# Sequence changes in a minibinder against an Azospirillum response regulator

The target is a two-component system response regulator from Azospirillum.

Target sequence: MRPAPASATIAIVEDDPIVRNSLGSLIRSFGYRISLFACAEDFLGSPPEGVGCLISDITMPGMSGLDLQIAVKARMPEMPVLLLTAFPDPRIRDRAMASGARMFLEKPVDPDDLQTILQRILRERDQT

Starting 66-residue minibinder: MNSKLTKKLVKELKEKVKEVLENEKVSEQKRKDIKELSELMEEYEKEGKVSKDAVISALYYILRNP

Here is the predicted structure of the unmutated complex.
């Protein structure tokens, strides 16, 4: 029996190209396809098909990750969203979770934790 | 504008990149990803735009090999 398919696509929204490239490389090493976006507006303007999970930084120029979460929840309510921050604040965590984020995580994310989180999220989606 | 701490971390990241690329078990895709990261690092280093948080994140992510 196989769990979630290895070819699922993870979308990543991150304005720093060094972080975006290195996080993308990590997630690709887990066996997923990746789709990279430098800002929230680009993701919303051309959302790729087959995205199993969206990972977004919270603090970005222009549209924030919280704004993106709200827009995604309205347009794609079944899309799981992971929000990342270098500045974990309980009030920001509470807002993220209240707006429907699947998880709120501190940057940098432990790679083994991230792999486990993604496996669980995609397994849950595959079972519905 | 980079701080002295950020420049030290960039040097450490470059050394880790070399170590990963010398590993015979690194996949072709990982080699391409790491070469692209190196090019981005050099470009942003010249512009003074490399941040400590970005370097720390990159170190975390590239140390996890397939």
């Amino acid at each position: 029996m196989r769990p979630a398919p290895a070819s699922a696509t993870i979308a990543i929204v991150e304005d720093d190209p060094i972080v975006r490239n290195s996080l993308g490389s990590l997630i690709r090493s887990f066996g997923y396809r990746i789709s990279l976006f430098a800002c929230a507006e680009d993701f919303l303007g051309s959302p790729p098909e087959g995205v199993g999970c969206l990972i977004s930084d919270i603090t970005m120029p222009g549209m924030s990750g919280l704004d993106l979460q709200i827009a995604v929840k309205a347009r794609m309510p079944e899309m799981p969203v992971l929000l990342l921050t270098a500045f974990p604040d309980p009030r920001i965590r509470d807002r993220a979770m209240a707006s429907g984020a699947r998880m709120f995580l501190e940057k940098p994310v432990d790679p083994d934790d991230l792999q486990t989180i993604l496996q669980r999220i995609l397994r849950e989606r595959d079972q519905t | 504008m980079n701080s002295k701490l950020t420049k030290k971390l960039v040097k450490e990241l470059k050394e880790k990149v070399k170590e990963v690329l010398e590993n015979e078990k690194v996949s072709e895709q990982k080699r391409k990803d790491i070469k692209e990261l190196s090019e981005l690092m050099e470009e942003y280093e010249k512009e003074g735009k490399v941040s400590k948080d970005a370097v720390i994140s990159a170190l975390y992510y590239i140390l996890r090999n397939p």

All structures and binding outcomes described here are computed predictions, and none comes from measurement.

## Candidate 1

In the starting design, which is the first template, leucine 37 is changed to isoleucine and alanine 58 to glutamate. Binder Leu37 (helix 2) rests against target Ile18, while Ala58 (helix 3) grazes target Ile18 and Ser22. The pair is a predicted loss for binding, and the template stays.

Ile37 lies against target Asn21 and Ser22, and Glu58 hydrogen-bonds to that serine. Binder Tyr61 loses target Ser22 and Leu23, so disturbed packing may outweigh the new polar contacts.

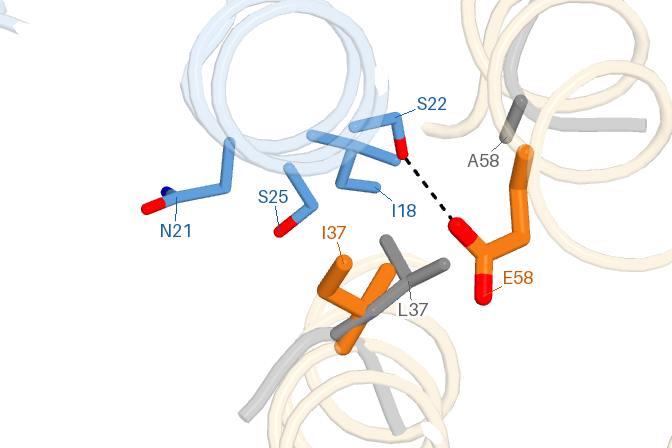
Leucine 37 to isoleucine and alanine 58 to glutamate, with old side chains in gray, new ones in orange, and target Ile18, Asn21 and Ser22 in blue. Dashes in these pictures mark polar contacts in a single prediction; some don't hold up in repeat predictions, and the text doesn't count them.

## Candidate 2

Binder helix 3 receives serine 57 to threonine and tyrosine 60 to leucine. The old residues contact target Val19 and Pro108, respectively. With these changes, the complex is predicted to form more readily, and this candidate becomes the template.

Thr57 now meets target Ser22, and Leu60 meets target Pro111. The added methyl group and the smaller aliphatic side chain may fit this surface more closely, although neither change is tested alone.

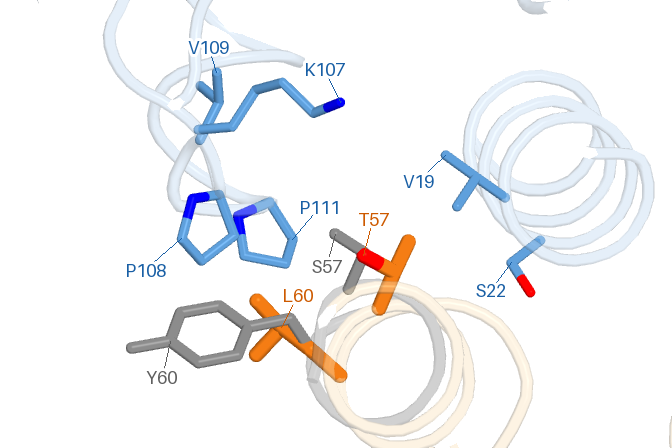
Serine 57 to threonine and tyrosine 60 to leucine, with target Val19, Ser22, Pro108 and Pro111.

## Candidate 3

The binder changes are glutamine 29 to serine, methionine 41 to aspartate and isoleucine 62 to leucine. In helix 2, Gln29 brushes target Arg28 and Met41 lies against target Ile18; Ile62, in helix 3, has no stable target contact. The computed effect on binding is strongly unfavorable, and the template is kept.

The binder cannot be placed reliably on the target, so new contacts are unknown. A carboxylate beside the nonpolar target Ile18 is one plausible cause.

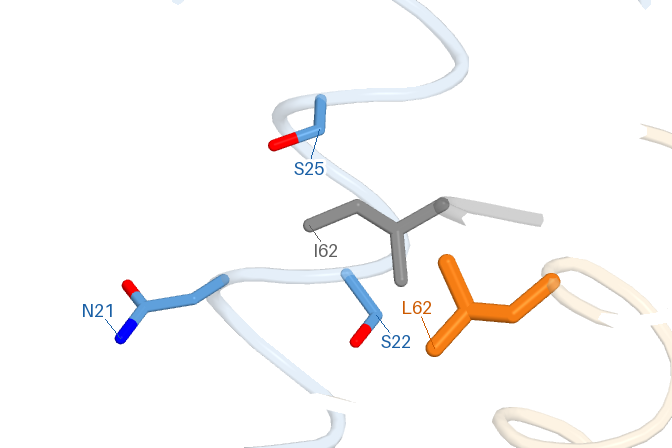
Isoleucine 62 to leucine, with target Asn21, Ser22 and Ser25.

## Candidate 4

Alanine 54 to asparagine is combined with arginine 64 to histidine. Binder Ala54 (helix 3) contacts target Ile18, and Arg64, in the C-terminal loop, touches target Pro111 and forms a salt bridge with target Asp112. Relative to the template, the pair is expected to be highly detrimental to binding and is dropped.

The binder shifts on the target. Asn54 hydrogen-bonds to target Asp16, while His64 contacts target Leu26 and Pro111 and hydrogen-bonds to Asp112. The salt bridges to target Asp112 and Arg28 both disappear, which may account for the decline.

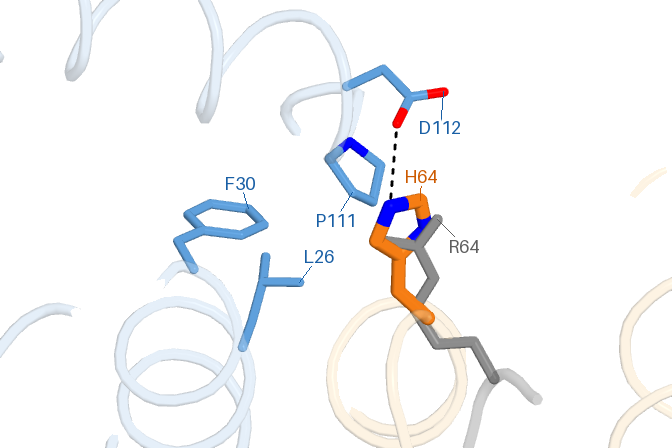
Arginine 64 to histidine, with target Leu26, Phe30, Pro111 and Asp112.

## Candidate 5

This candidate carries aspartate 33 to asparagine, tyrosine 44 to leucine and alanine 58 to valine. In binder helix 2, Asp33 hydrogen-bonds to target Ser25 and pairs with the charge of target Arg28, while Tyr44 covers target Pro17 and Ile18. Binder Ala58 just reaches target Ser22. The set is a modelled loss for binding and is not retained.

Asn33 still touches target Ser25 but makes neither polar interaction, and Leu44 keeps only target Ile18. The lost charge and reduced coverage probably outweigh the packing of Val58 against target Ser22.

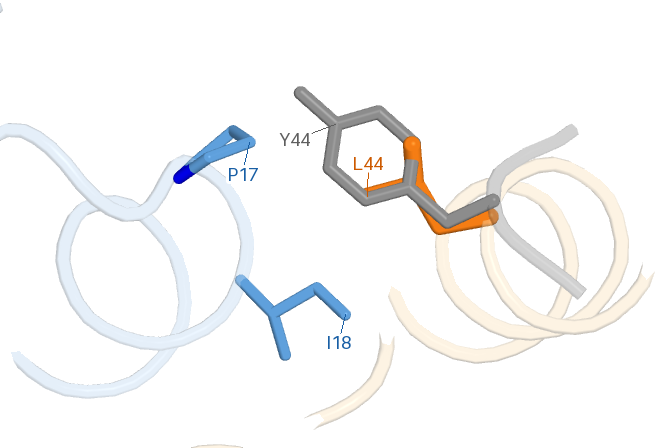
Tyrosine 44 to leucine, with target Pro17 and Ile18.

## Candidate 6

Binder alanine 58 is changed to aspartate and leucine 60 to isoleucine. Ala58 lightly touches target Ser22, and Leu60 sits against target Pro111. Upon these changes, the complex is predicted to form far less readily, and the template stands.

No dependable arrangement of the two chains emerges. Aspartate may be costly to bury, and both new residues favor helices less than those they replace, but their contributions cannot be separated.

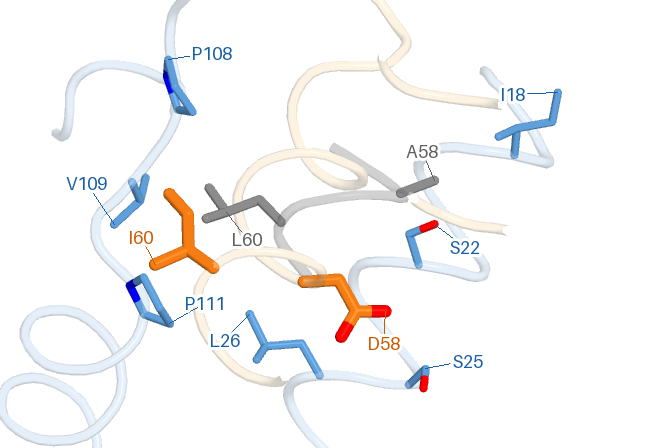
Alanine 58 to aspartate and leucine 60 to isoleucine, with target Ser22, Leu26, Pro108 and Pro111.

## Candidate 7

The single change is tyrosine 61 to phenylalanine, in binder helix 3, where the tyrosine contacts target Leu26. Its predicted effect on binding is unfavorable, so the template keeps tyrosine.

Phe61 touches target Ser22, Leu23, Leu26, Val109 and Pro111. Removing the hydroxyl thus leaves a ring with broader contacts, which do not explain the loss.

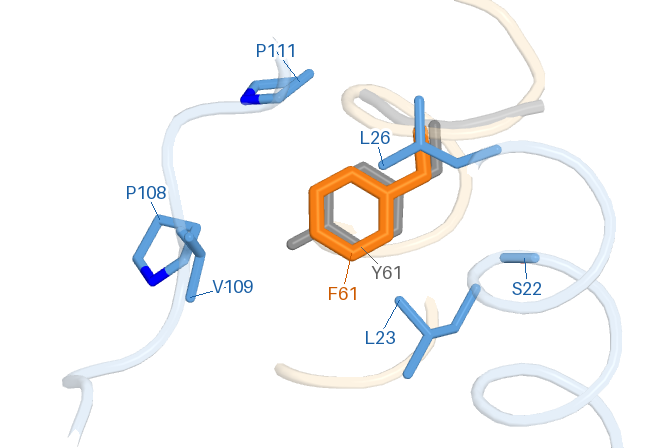
Tyrosine 61 to phenylalanine, with target Ser22, Leu23, Leu26, Val109 and Pro111.

## Candidate 8

Binder alanine 54, which contacts target Ile18, is changed to asparagine on its own. The change is expected to be neutral for binding relative to the template and is not adopted.

Asn54 keeps target Ile18 and adds a hydrogen bond to target Asp16, perhaps merely replacing bonds to water. The large loss in candidate 4 therefore probably arises from His64, alone or in combination with Asn54.

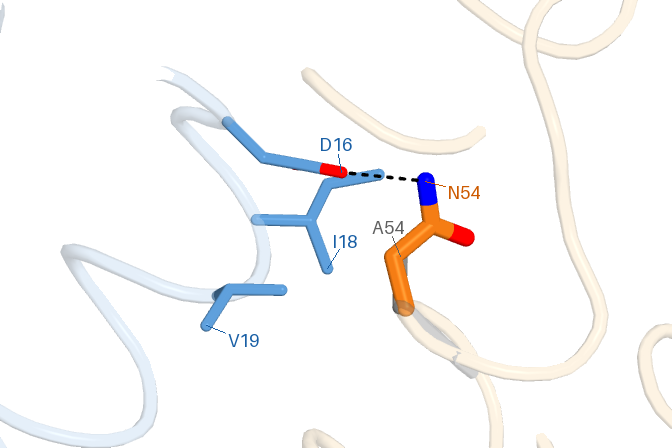
Alanine 54 to asparagine, with target Asp16, Ile18 and Val19.

## Candidate 9

The binder receives alanine 58 to asparagine, tyrosine 61 to leucine and arginine 64 to serine. Ala58 skims target Ser22, Tyr61 rests on target Leu26, and Arg64 engages target Pro111 and Asp112. Together the changes are a large predicted loss for binding, and none is kept.

The binder's placement is too uncertain to assign contacts. Removing both the aromatic ring and the long charged side chain plausibly leaves this end of the binder with little to hold the target.

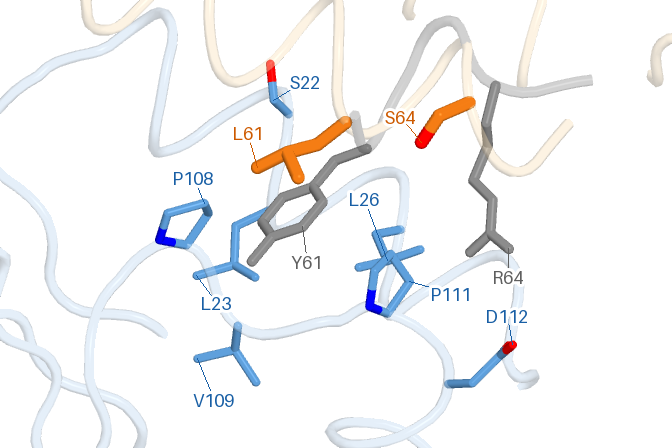
Tyrosine 61 to leucine and arginine 64 to serine, overlaid on the template's pose, with target Leu26, Pro111 and Asp112.

## Candidate 10

Aspartate 33 to serine is paired with tyrosine 61 to methionine. Binder Asp33 makes polar interactions with target Ser25 and Arg28, and Tyr61 contacts target Leu26. With this pair, the modelled complex forms less readily, and the template is unchanged.

Ser33 scarcely reaches either partner, while Met61 lies along target Ser22, Ser25 and Leu26. As in candidate 5, removal of the carboxylate is a likely contributor, though the missing ring may also matter.

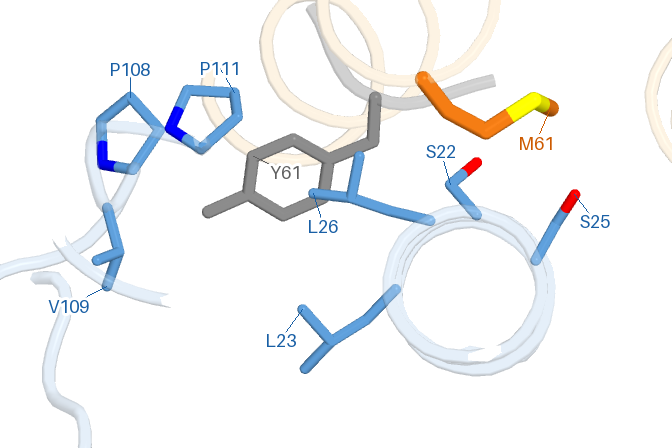
Tyrosine 61 to methionine, with target Ser22, Ser25 and Leu26.

## Candidate 11

In binder helix 2, glutamine 29 is changed to aspartate and methionine 41 to arginine. Gln29 has a marginal contact with target Arg28, and Met41 packs against target Ile18. The computed effect on binding is strongly unfavorable, and both changes are discarded.

Asp29 forms no lasting contact despite its complementary charge, and Arg41 only grazes target Ile18. Together with candidate 3, this suggests that charge of either sign is poorly suited to position 41, although both candidates also alter position 29.

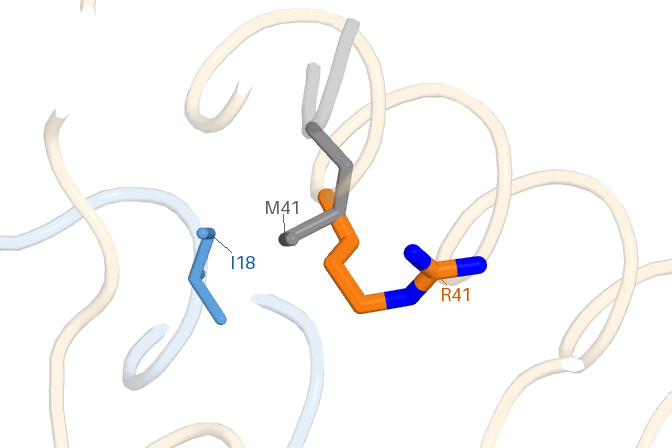
Methionine 41 to arginine, with target Ile18.

## Candidate 12

The change is threonine 6 to valine, at a site in binder helix 1 with no persistent target contact. It is predicted to be beneficial for binding relative to the template and is carried forward.

Val6 also stays clear of the target, so contacts do not explain the gain. Replacing a hydroxyl with a methyl group might act indirectly through the binder's own packing.

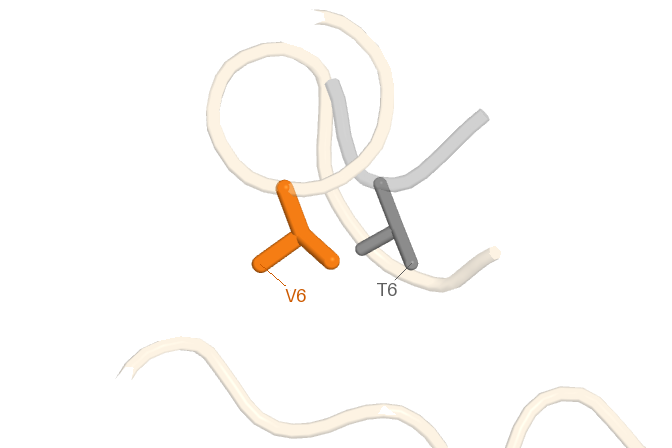
Threonine 6 to valine, with no target residue near enough to be drawn.

## Candidate 13

Aspartate 53, in binder helix 3, is changed to threonine. It contacts target Val19 and forms a salt bridge with target Lys107, but also lies near the like charge of target Glu14. The change is a predicted loss for binding, and aspartate is retained.

Thr53 makes no stable target contact, and binder Ile56 loses target Pro108. The salt bridge and surrounding packing appear to be worth more than relief from the nearby repulsion.

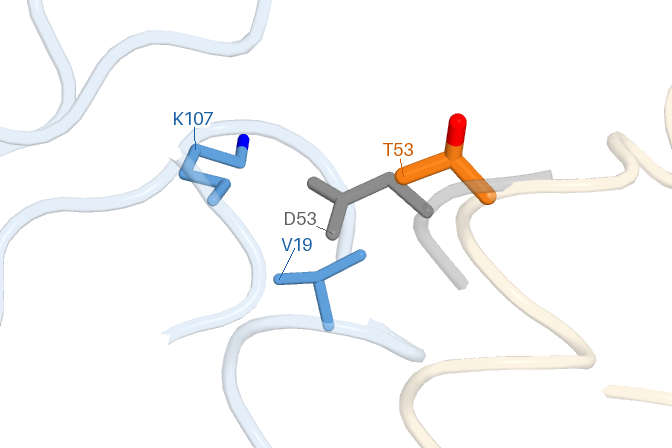
Aspartate 53 to threonine, with target Val19 and Lys107.

## Candidate 14

Alanine 58 to leucine accompanies tyrosine 61 to phenylalanine. In the current template, binder Ala58 brushes target Ile18 and Ser22, and Tyr61 lies against target Ser25 and Leu26. After these changes, the complex is predicted to form about as readily, and the template stays.

Leu58 packs against target Ser22, and Phe61 keeps the tyrosine's partners. Binder Asp33 loses its hydrogen bond to target Ser25, which may offset the added packing.

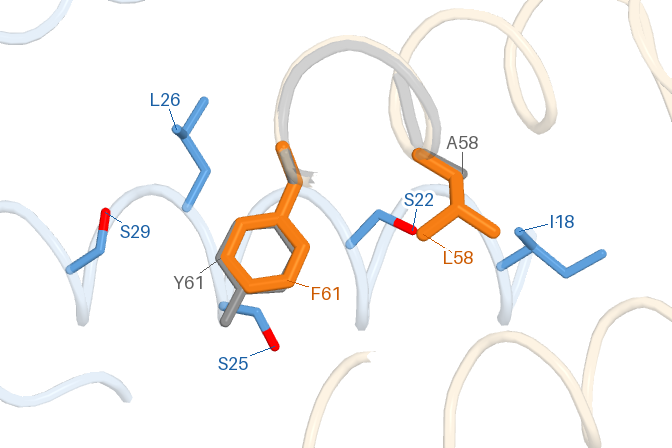
Alanine 58 to leucine and tyrosine 61 to phenylalanine, with target Ile18, Ser22, Ser25 and Leu26.

## Candidate 15

The binder changes are glutamate 36 to aspartate (helix 2), isoleucine 56 to glutamine (helix 3) and asparagine 65 to glycine (C-terminal loop). Only Ile56 has a steady partner, target Pro108. The modelled effect on binding is unfavorable, and the set is not kept.

None of the new residues holds a target contact. Loss of the nonpolar packing between isoleucine and the proline ring is a reasonable explanation, although the other changes could affect the binder's backbone.

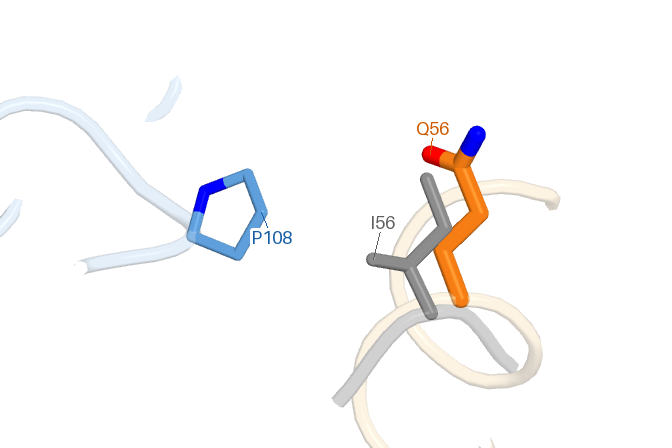
Isoleucine 56 to glutamine, with target Pro108.

## Candidate 16

Tyrosine 61 to phenylalanine is made alone in the template that now contains Val6, where the tyrosine contacts target Ser25 and Leu26. The change is expected to be neutral for binding, and the template is kept.

Binder Phe61 touches the same residues, suggesting that the hydroxyl adds little here. The same change is unfavorable in candidate 7, so its effect seems to depend on the rest of the binder and on how the ring is seated.

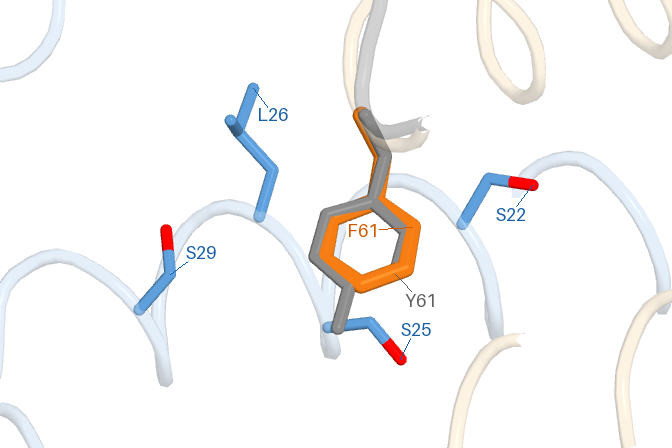
Tyrosine 61 to phenylalanine, with target Ser22, Ser25, Leu26 and Ser29.

## Candidate 17

This candidate combines glutamate 22 to lysine, tyrosine 61 to phenylalanine and arginine 64 to phenylalanine. Binder Glu22 (helix 1) has no stable target contact, and Tyr61 touches target Ser25 and Leu26. Arg64 lies on target Phe30 and Pro111, with a salt bridge to target Asp112 and a hydrogen bond to target Gln115. The combination is a predicted gain for binding and becomes the template.

Lys22 remains out of contact, and Phe61 keeps the same partners. Phe64 gives up the polar interactions and packs against target Leu26, Phe30 and Pro111, a nonpolar patch suited to an aromatic ring. Because Phe61 alone is neutral in this background, Phe64 is a plausible source of the gain, but it is not separated from Lys22 or from a joint effect.

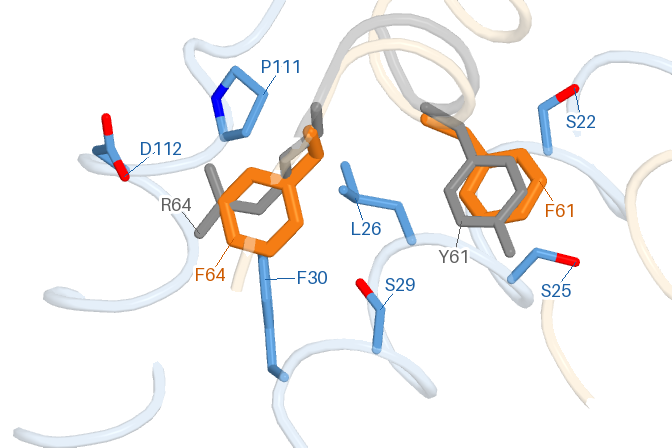
Arginine 64 to phenylalanine and tyrosine 61 to phenylalanine, with target Ser25, Leu26, Phe30, Pro111 and Asp112.

## Candidate 18

The binder receives valine 26 to isoleucine, alanine 58 to leucine and proline 66 to valine. Val26, in a loop, has no steady target partner; Ala58 and the terminal Pro66 graze target Ser22 and Ser29, respectively. Upon these changes, the complex is computed to form about as readily, and the template stands.

Leu58 packs against target Ser22, while Ile26 and Val66 make no lasting contact. As in candidate 14, a larger nonpolar residue at position 58 appears tolerated without evident benefit.

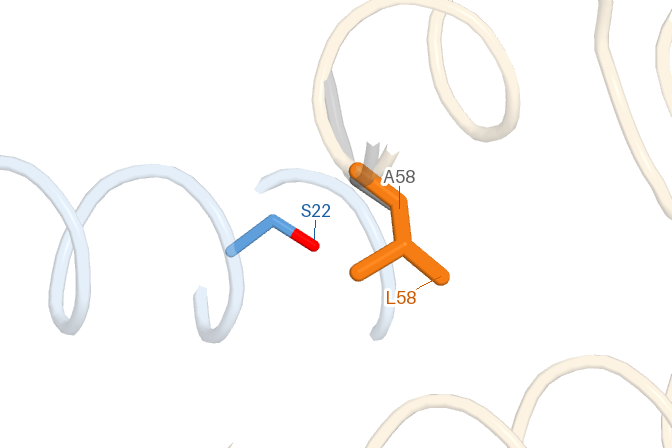
Alanine 58 to leucine, with target Ser22.

## Resulting design and target preferences

The best design is candidate 17, which has a confidently modelled interface and is predicted to bind far better than the starting design. It carries threonine 6 to valine, glutamate 22 to lysine, serine 57 to threonine, tyrosine 60 to leucine, tyrosine 61 to phenylalanine and arginine 64 to phenylalanine.

Final sequence: MNSKLVKKLVKELKEKVKEVLKNEKVSEQKRKDIKELSELMEEYEKEGKVSKDAVITALLFILFNP

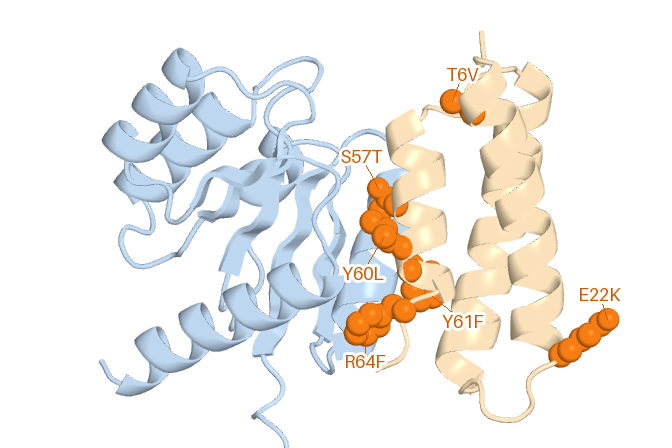
The whole final complex, with the target in pale blue, the binder in pale orange and side chains that differ from the start as orange spheres.

The predictions favor nonpolar coverage of two target regions. Around target Pro17 and Ile18, the binder supplies Leu40, Met41, Tyr44 and Ala54, the last of which can also be asparagine. Across the second region, binder Ile56 and Leu60 place aliphatic groups on target Pro108 and Pro111, and the compact Thr57 meets target Ser22 and Leu23. Aromatic rings complete this surface, with binder Phe61 on target Ser25 and Leu26, and Phe64 on target Leu26, Phe30 and Pro111.

The predictions also favor two binder carboxylates, Asp33 facing target Ser25 and Arg28, and Asp53 facing target Lys107. Every candidate lacking either fares worse.

Changes to avoid in the binder are charge at position 41, a polar residue at 56, acidic or amide side chains at 58, nonaromatic residues at 61, and histidine or serine at 64. These cautions are tentative because each rests on combined changes. Finally, added contacts do not ensure better predicted binding, and a change away from the interface, such as Val6, can improve it.